The target was ThiS, the small sulfur-carrier protein of bacterial thiamine biosynthesis, here from a member of the Chloroflexota. The binder was an antibody Fv, a heavy-chain variable domain paired with a light-chain one. Everything below, the structures and the rankings alike, was computed: each mutant was judged on a modelled complex and on how favorable its interface looked there, and nothing was measured at the bench. Residues were numbered straight along each chain.

Target sequence: MDTVKIVLRDQEYEVKSGMTLRDALTKLGINRESVLATRQGELITDDEILRPGETIRLVAVISGG

Starting design: VH: QVQLVQSGAEVKKPGSSVKVSCKASGGSISESAISWVRQAPGQGLEWMGWIDPKRGKTNYAQKFQGRVIITADESSNTAYMELNSLKSEDTAVYYCAKAWMTIIAWDDRIIVDRLLIWGQGTMVTVSS VL: DIVLTQTPLSLPVSLGDQASISCRSSQSLLDSDGNNSLHWYLQKPGQSPKLLIYKASNRFSGVPDRFSGSGSGTDFTLKISRVEAEDLGVYFCSQSTDSSTITFGAGTKLELK

This is the structural model for those sequences.
């Protein structure tokens, strides 16, 4: 599989592998400051390269404005 | 926990229209797709269409194309289904349901999937 | 359109019985990820439907483990290992493989003998 799944609440986004999480969030219109990301339960930063076949889980966070 | 509460039962004459509301609580209507499904008395389930409130996209079952209008109002956290040109065959319980949604980023395609949480249903009776 | 055929349409049981319900699809529901977009719902008397099993074999939150789903491609089965009174009602299979068309089986009524 050359795609990555990004999950936020009850929505799933499929994107191509090989881009950074930051680039993927930008393409999806998701504010990277409004979410935390995990890979297999571990927090990751938005400069991580997305790996084929993986699932990245996002959790919405409260912004102080 | 998200809950969907629908408007009350309606009795309609043939040729008229009905608009059923579906209000979300415990979460935003824009967090997922909202699908509409109906069930005639003693019959099975029939999908009518869905809306993605965040992107404003709709998709209607071919049987209802031209007669059904599905909308959402984010400010009232409510989705609506309007069915026009009612016939006696449209007598049914109408359900809204929150659906899992997959967005295919490279071709802007939306796949609306399993129905996670259902409203309580709205009986619409069409009789002369 | 994809047609889902459920059998049996009526399934009389005694409490404690194992029950098995079949759903057959006119087309394969297997996607490129190896998932089947086949779901099971239970509609208890006087209630709206509720999701039980999604993608053929995954139990939805709060669903007891006596419910299990299996199958792939065109043939799918829902099993209840020991029927309880709260399990009575109508079971629907559903497919969502094509986002422009969503269909349901005709339903299987699980009822007491």
């Amino acid at each position: 599989m050359d795609t990555v799944k990004i999950v936020l609440r009850d929505q799933e986004y499929e994107v191509k592998s090989g881009m950074t999480l930051r680039d993927a969030l930008t393409k999806l219109g998701i504010n990277r400051e409004s979410v935390l990301a995990t890979r297999q339960g571990e927090l990751i930063t938005d400069d991580e390269i997305l790996r084929p076949g993986e699932t990245i889980r996002l959790v919405a966070v409260i912004s102080g404005g | 926990q998200v809950q969907l509460v629908q408007s009350g039962a309606e009795v309609k004459k043939p040729g008229s229209s009905v608009k059923v509301s579906c209000k979300a609580s415990g979460g935003s209507i824009s967090e997922s797709a909202i699908s509409w499904v109906r069930q005639a008395p003693g019959q099975g389930l029939e999908w009518m269409g869905w809306i993605d409130p965040k992107r404003g996209k709709t998709n209607y079952a071919q049987k209802f194309q031209g007669r059904v209008i599905i909308t959402a109002d984010e400010s009232s956290n409510t989705a609506y289904m309007e069915l026009n040109s009612l016939k006696s065959e449209d007598t049914a319980v109408y359900y809204c349901a929150k659906a899992w949604m997959t967005i295919i980023a490279w071709d802007d395609r939306i796949i609306v999937d399993r129905l996670l949480i259902w409203g309580q249903g709205t009986m619409v009776t069409v009789s002369s | 359109d994809i047609v889902l055929t459920q059998t049996p349409l009526s399934l009389p049981v005694s409490l404690g019985d194992q029950a098995s319900i079949s759903c057959r699809s006119s087309q394969s529901l297997l996607d490129s990820d190896g998932n089947n977009s086949l779901h099971w719902y239970l509609q208890k008397p006087g209630q709206s439907p509720k999701l039980l099993i999604y993608k053929a074999s995954n139990r939805f939150s709060g669903v007891p483990d006596r419910f299990s789903g299996s199958g792939s491609g065109t043939d799918f089965t829902l099993k209840i290992s020991r029927v309880e009174a709260e399990d009575l009602g109508v079971y629907f299979c559903s497919q969502s493989t094509d986002s422009s068309t969503i269909t349901f089986g005709a339903g299987t009524k699980l009822e007491l003998k």

The site was a strand with the loop leading into it. Target Arg9 and Asp10 lay in the loop, and Gln11, Glu12, Tyr13, Glu14, Val15 and Lys16 followed along the strand. Thr3, Lys5 and Val7, on a neighboring strand, and Leu28, on a helix, completed the surface. It was a strongly charged patch, with acids at 10, 12 and 14 and bases at 5, 9 and 16.

The starting design met this strand mainly with its long heavy-chain CDR-H3. Met101, Ile103 and Ala105 formed backbone-to-backbone hydrogen bonds with target Asp10, Glu12 and Glu14, so the loop ran beside the strand much as another strand would. Between and around them, Trp100 lay against Val7, Asp10 and Glu12, Ile104 against Glu14, and Trp106 against Thr3, Glu14, Val15 and Lys16. Heavy-chain Lys98 formed a salt bridge with Asp10, Glu31 in CDR-H1 formed one with Arg9, and Arg55 in CDR-H2 hydrogen-bonded to Gln11 and Tyr13. The light chain contributed chiefly Asp33, in a salt bridge with target Lys5. This design was the first template; afterwards, each mutant was built on the best design so far.

The first mutant carried two heavy-chain swaps, S30Q/T102L, in CDR-H1 and CDR-H3. It ranked about level with the template, which stayed in place. Residue 30 only grazed target Gln11, whether serine or glutamine. At 102, threonine had hydrogen-bonded to Glu12 and touched Glu14; leucine kept contact with Glu12 alone and could not hydrogen-bond through its side chain. Ala105 also lost its contact with Val15. Leucine's greater bulk may have offset the lost polar contact, but with two swaps together that could not be settled.

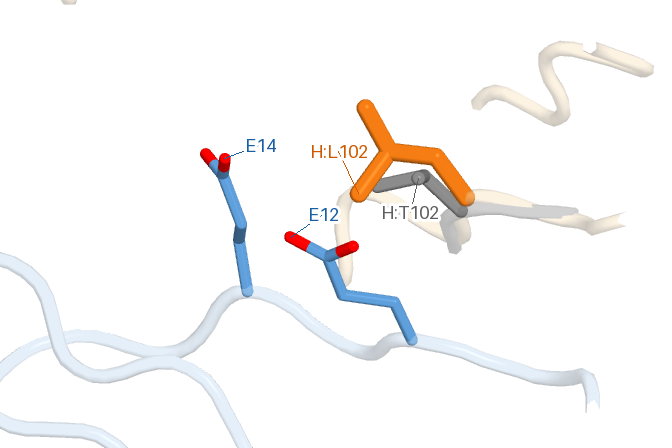
Heavy-chain T102L beside target Glu12 and Glu14, with the old side chain in gray, the new one in orange and the target's residues in blue. These views use one predicted model apiece and draw its polar contacts as dashes; the text counts only contacts that most of the models share.

Next came the heavy-chain mutant M101A/W106Y, with both swaps in CDR-H3. It ranked better and became the new template. Met101 had touched target Gln11 with its side chain; Ala101 gave that up but kept the backbone hydrogen bonds to Asp10 and Glu12. Tyr106 covered the same four residues as the tryptophan had: Thr3, Glu14, Val15 and Lys16. A smaller aromatic ring with a hydroxyl group probably suited this mixed, partly charged surface at least as well, though the gain belonged to the pair and could not be divided between them.

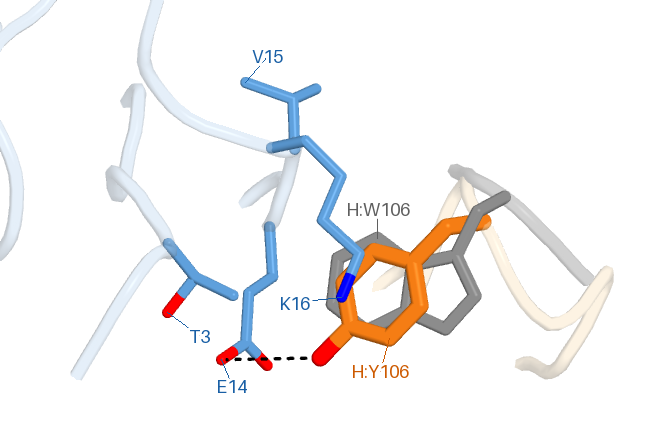
Heavy-chain W106Y beside target Thr3, Glu14, Val15 and Lys16.

With alanine now at 101, the heavy-chain swap A101K was tried there. This mutant ranked worse, and the template was kept. Lysine laid its long side chain on target Gln11, but the backbone hydrogen bond to Asp10 disappeared and only the one to Glu12 remained. Around it, Arg55 lost its hydrogen bond to Gln11 and Ile103 its contact with the same residue, while Trp100 moved into contact there. The likely reason was size: the long side chain seemed to crowd the space around Gln11.

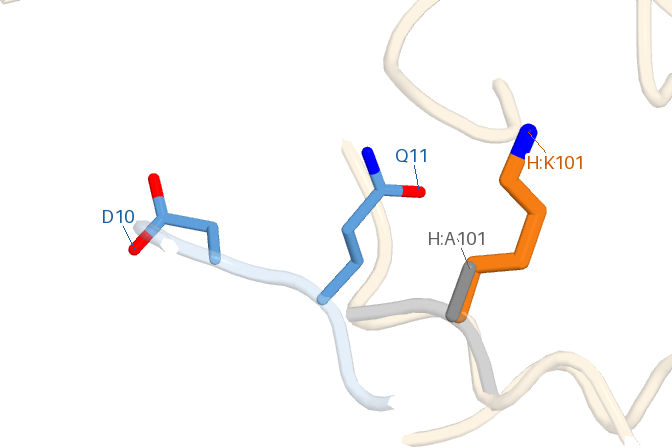
Heavy-chain A101K beside target Asp10 and Gln11.

The double mutant A33K/A101D changed one heavy-chain residue in CDR-H1 and one in CDR-H3. It ranked far worse, so the template stood. In the template, Ala33 had only skimmed Gln11, while Ala101 held its backbone bonds to Asp10 and Glu12. The model gave no trustworthy placement for the mutant, so its contacts could not be read. Aspartate at 101 would bring a negative charge toward two target acids, a plausible source of repulsion, but the lysine at 33 arrived with it and the blame could not be assigned.

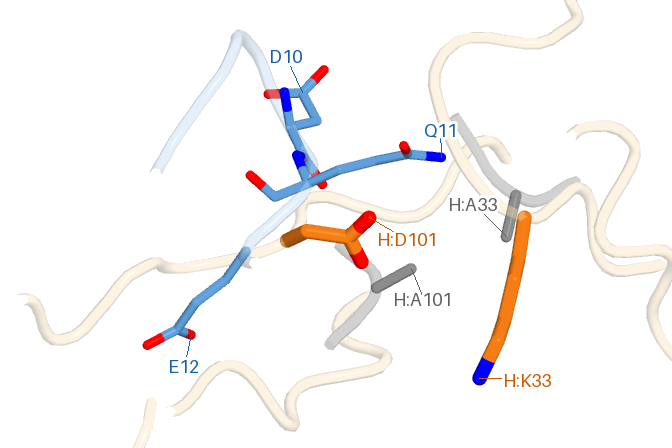
Heavy-chain A33K and A101D, laid onto the earlier design's pose, with target Asp10, Gln11 and Glu12.

A single heavy-chain swap followed in CDR-H3, A105T. The mutant ranked far worse and was dropped. Ala105 had hydrogen-bonded backbone to backbone with target Glu14, at the far end of the paired stretch. Here too the predicted complex was too uncertain to show what replaced that contact. Threonine is bulkier than alanine, and the likeliest reading was that the extra bulk did not fit so close to the target strand.

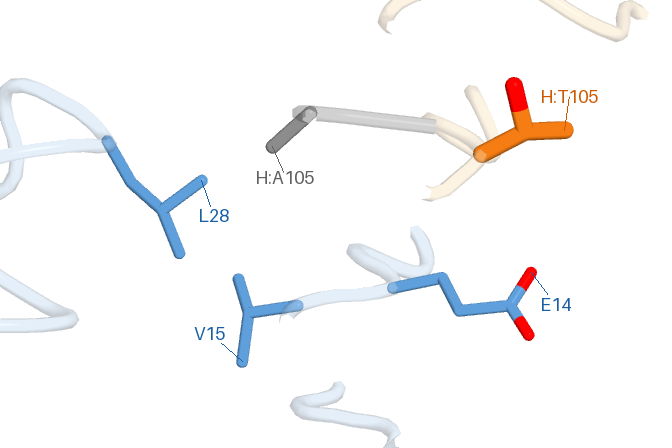
Heavy-chain A105T, laid onto the earlier design's pose, with target Glu14, Val15 and Leu28.

In CDR-H1, the heavy-chain swap A33N was tested alone. It ranked about the same as the template, which was retained. Asparagine, like alanine, made only marginal contact with target Gln11, so its polar group found no clear partner. Glu31 nearby lost its contact with Arg9, with no visible penalty in the ranking. The position seemed to tolerate this modest, uncharged change because it did little at the interface.

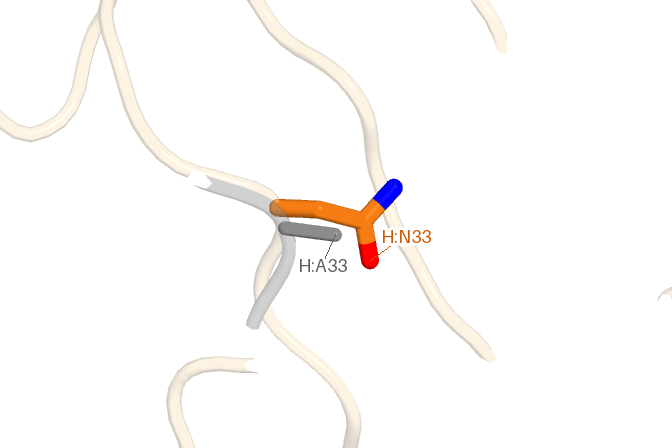
Heavy-chain A33N in CDR-H1, where no target residue lies close enough to be drawn.

Attention returned to CDR-H3 with the heavy-chain swap Y106D. This mutant ranked worse, and Tyr106 remained in the template. Aspartate still touched target Lys16 and gained a salt bridge with Lys27, but the tyrosine's contacts with Thr3, Glu14 and Val15 were gone. One new charge pair apparently did not repay the loss of a broad aromatic surface.

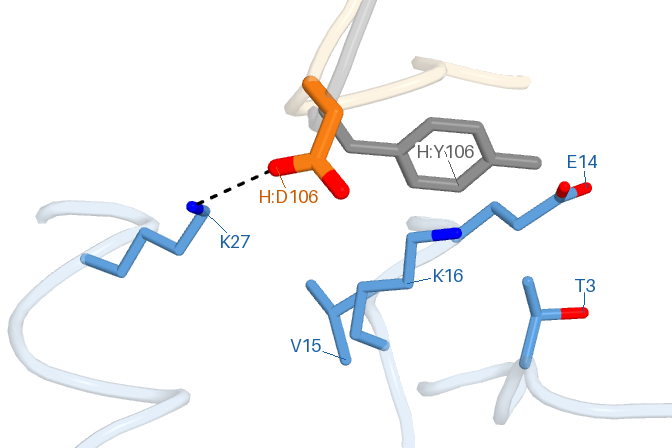
Heavy-chain Y106D with target Thr3, Glu14, Val15, Lys16 and Lys27.

The heavy-chain swap I104L exchanged one greasy side chain for another of equal size in CDR-H3. The mutant ranked worse, leaving the template unchanged. Isoleucine and leucine both rested against target Glu14, and no other contact shifted. The contacts therefore did not explain the drop; the two side chains differ only in where they branch, so a subtle matter of shape was the most that could be suggested.

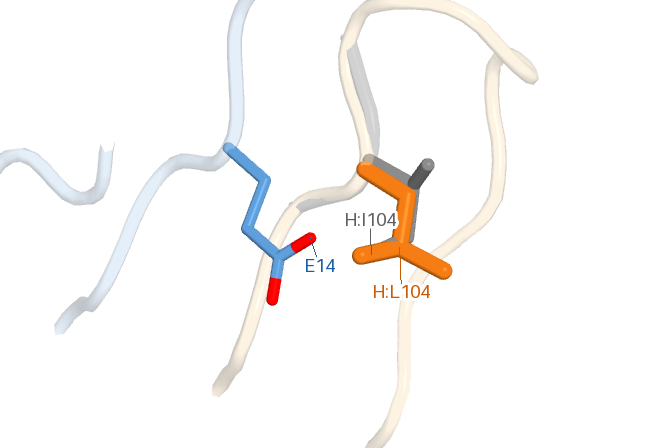
Heavy-chain I104L beside target Glu14.

In CDR-H1, the heavy-chain swap S32H was made. It ranked better, and His32 passed into the template. Serine had scarcely reached target Gln11. Histidine hydrogen-bonded to Asp10 and lay against it, while Glu31 gave up its contact with Arg9. A larger, polar ring that could engage an acid probably accounted for the gain, adding a second heavy-chain partner for Asp10 alongside Lys98.

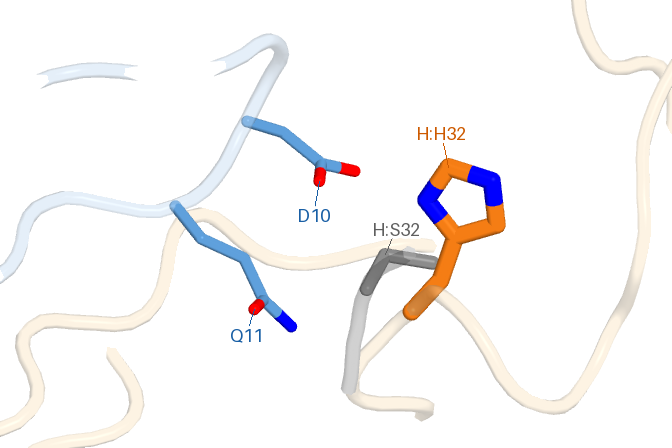
Heavy-chain S32H beside target Asp10 and Gln11.

The next mutant joined two heavy-chain swaps, E31L/I103E, one in CDR-H1 and one in CDR-H3. It ranked far worse, and neither was carried forward. Glu31 had hydrogen-bonded to Gln11 through its backbone; Leu31 made only slight contact there. Glu103 kept the backbone bonds to Glu12 and Glu14 but touched only Tyr13, where isoleucine had also covered Gln11. His32 lost its contact with Asp10, and Ala101 its backbone bond to that residue. Lys54 gained a hydrogen bond to the backbone of Leu28, and Thr102 a contact with Glu12. A negative side chain between two target acids was probably unwelcome, but E31L may have shared in the damage.

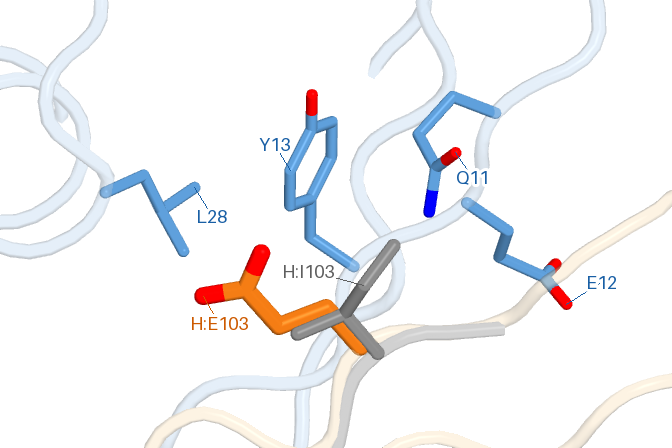
Heavy-chain I103E with target Gln11, Glu12, Tyr13 and Leu28.

Another CDR-H3 pair, A101H/A105N, again altered the heavy chain. This mutant ranked far worse, and both alanines stayed. Yet the backbone bonds survived at both positions, His101 added contact with Gln11, and Asn105 reached Val15 and Leu28. Thr102 also touched Glu12, though Ile103 lost Gln11. More contacts had not meant a better predicted interface. Both new side chains were larger than alanine, so crowding against the strand was a reasonable guess, but the two swaps could not be told apart.

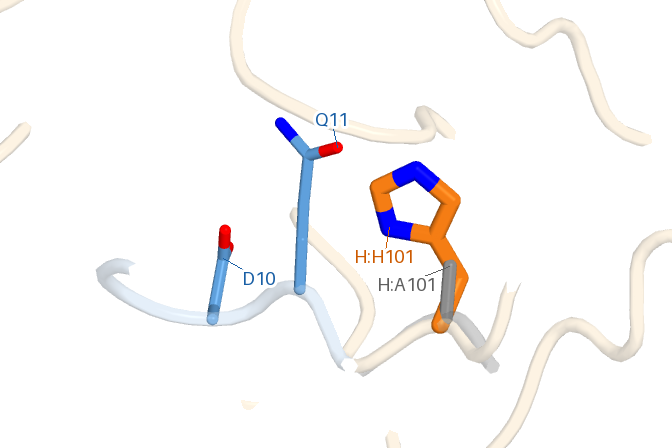
Heavy-chain A101H beside target Asp10 and Gln11.

Position 103 was then revisited with the heavy-chain swap I103R. The mutant ranked far worse, and Ile103 was kept. Arginine held the backbone bonds to Glu12 and Glu14 and still lay on Tyr13, but not on Gln11. The losses spread: Glu31 lost its backbone bond to Gln11, His32 its hydrogen bond to Asp10, and Ala101 its backbone bond to Asp10. New contacts from Lys54 to Tyr13 and from Thr102 to Glu12 did not compensate. Even with acids nearby, a long charged side chain seemed a poor replacement for a compact greasy one.

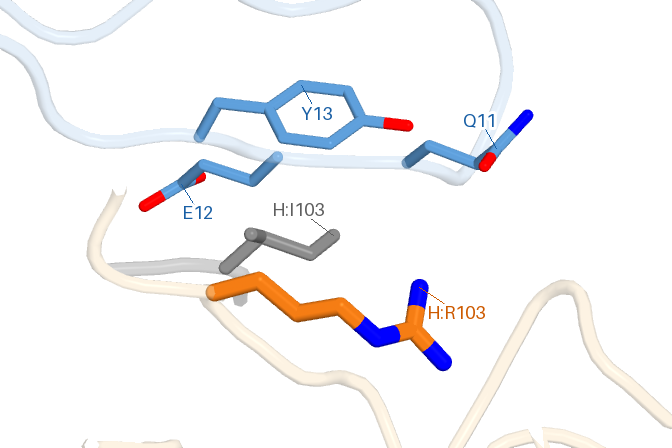
Heavy-chain I103R with target Gln11, Glu12 and Tyr13.

The heavy-chain swap A99T lay near the start of CDR-H3, just after Lys98. It ranked far worse, so Ala99 stayed in the template. Alanine and threonine alike made only fleeting contact with target Asp10. Elsewhere, His32 lost its contact with Asp10 while Thr102 gained one with Glu12, changes too small to account for so large a fall. Threonine's added bulk may have disturbed the loop itself, but the contacts could not confirm it.

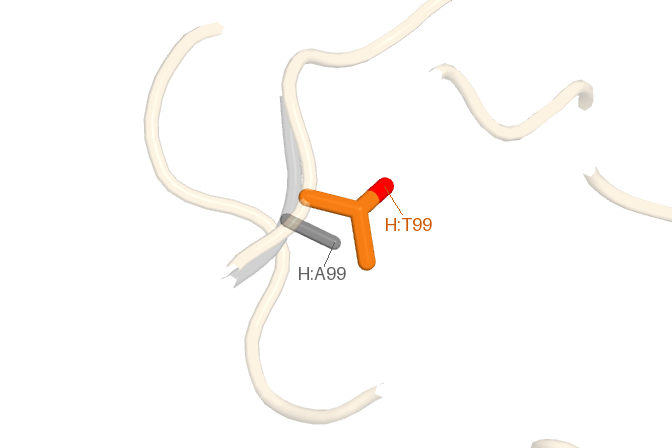
Heavy-chain A99T in CDR-H3, where no target residue lies close enough to be drawn.

At position 102, now tested without a companion, the heavy-chain swap was T102R. It ranked better and became part of the template. Threonine had hydrogen-bonded to target Glu12; arginine lay against that residue and formed a salt bridge with it. Light-chain Asp33 now sat close to Glu12, a pairing of like charges that did not cancel the benefit. Opposite charge on an acidic stretch of strand was the natural explanation.

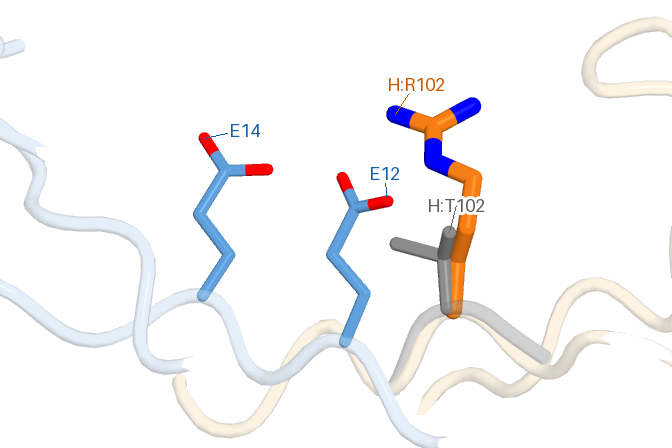
Heavy-chain T102R beside target Glu12 and Glu14.

The heavy-chain swap I103M put another greasy side chain of similar size at the center of CDR-H3. The mutant ranked far worse, and the template held. Methionine reproduced every listed contact: Gln11 and Tyr13 through the side chain, Glu12 and Glu14 through the backbone. Nothing in those contacts explained the fall. Methionine is unbranched and more flexible, which may have made it fit less well.

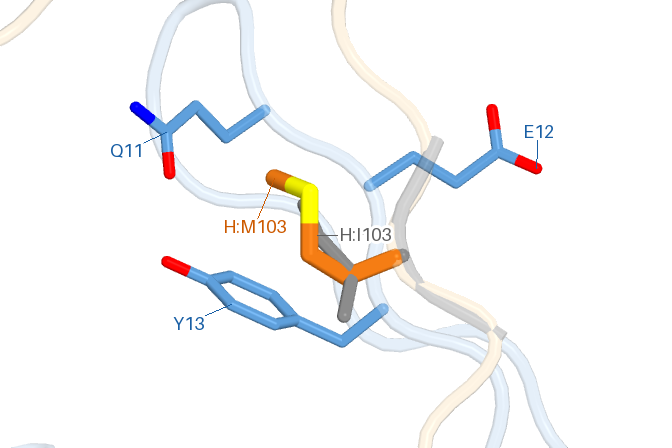
Heavy-chain I103M with target Gln11, Glu12 and Tyr13.

Finally, the heavy-chain swap I103V trimmed the same side chain by one carbon. It ranked worse, and isoleucine was retained. Valine kept the backbone bonds to Glu12 and Glu14 and the contact with Tyr13, but no longer reached Gln11; Ala101 touched that residue instead. The shorter side chain probably left the surface less well filled.

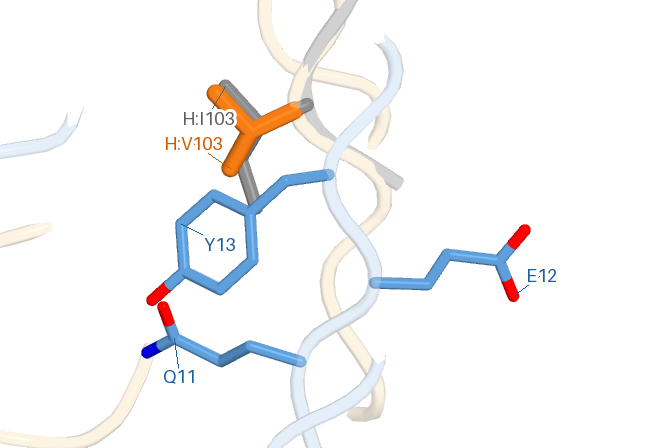
Heavy-chain I103V with target Gln11, Glu12 and Tyr13.

The overall best was therefore the template that had gained T102R, carrying heavy-chain S32H, M101A, T102R and W106Y relative to the start. It ranked far better than the starting design, and its predicted interface was confident.

Final design: VH: QVQLVQSGAEVKKPGSSVKVSCKASGGSISEHAISWVRQAPGQGLEWMGWIDPKRGKTNYAQKFQGRVIITADESSNTAYMELNSLKSEDTAVYYCAKAWARIIAYDDRIIVDRLLIWGQGTMVTVSS VL: DIVLTQTPLSLPVSLGDQASISCRSSQSLLDSDGNNSLHWYLQKPGQSPKLLIYKASNRFSGVPDRFSGSGSGTDFTLKISRVEAEDLGVYFCSQSTDSSTITFGAGTKLELK

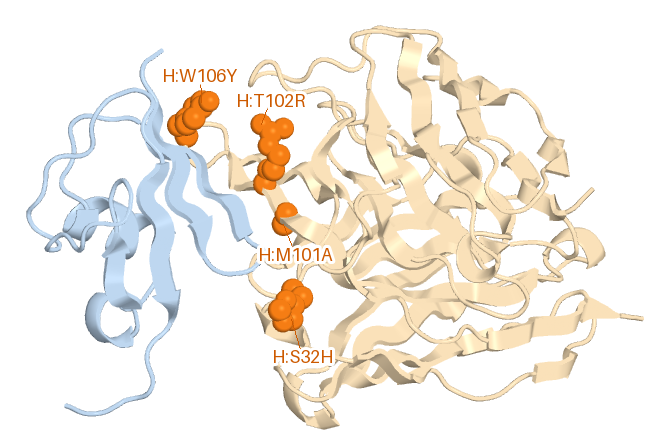
The whole final complex, with the target in pale blue, the binder in pale orange and the side chains that differ from the start as orange spheres.

What this target wanted, as far as the predictions went, was a CDR-H3 that ran along its strand and paired with it through the backbone at 101, 103 and 105. At 103 they favored isoleucine: valine, methionine and arginine each ranked lower, as did glutamate when combined with E31L. At 101 and 105 they favored small alanine. Lysine at 101 and threonine at 105 each failed alone, while the aspartate, histidine and asparagine results came from pairs and weigh less. Alanine was also preferred over threonine at 99, and isoleucine over leucine at 104, for reasons the contacts left open.

Around that core, the target's acids called for polar or positive partners: arginine at 102 for Glu12, histidine at 32 for Asp10, and Lys98, never varied, also for Asp10. At 106 a broad aromatic was favored over aspartate, with tyrosine arriving in a successful pair. Light-chain Asp33, also untested, faced Lys5. Position 33 accepted asparagine without gain. The main things to avoid were bulk where the loop lay closest to the strand, charge in place of Ile103, and trading a wide contact surface for a single salt bridge.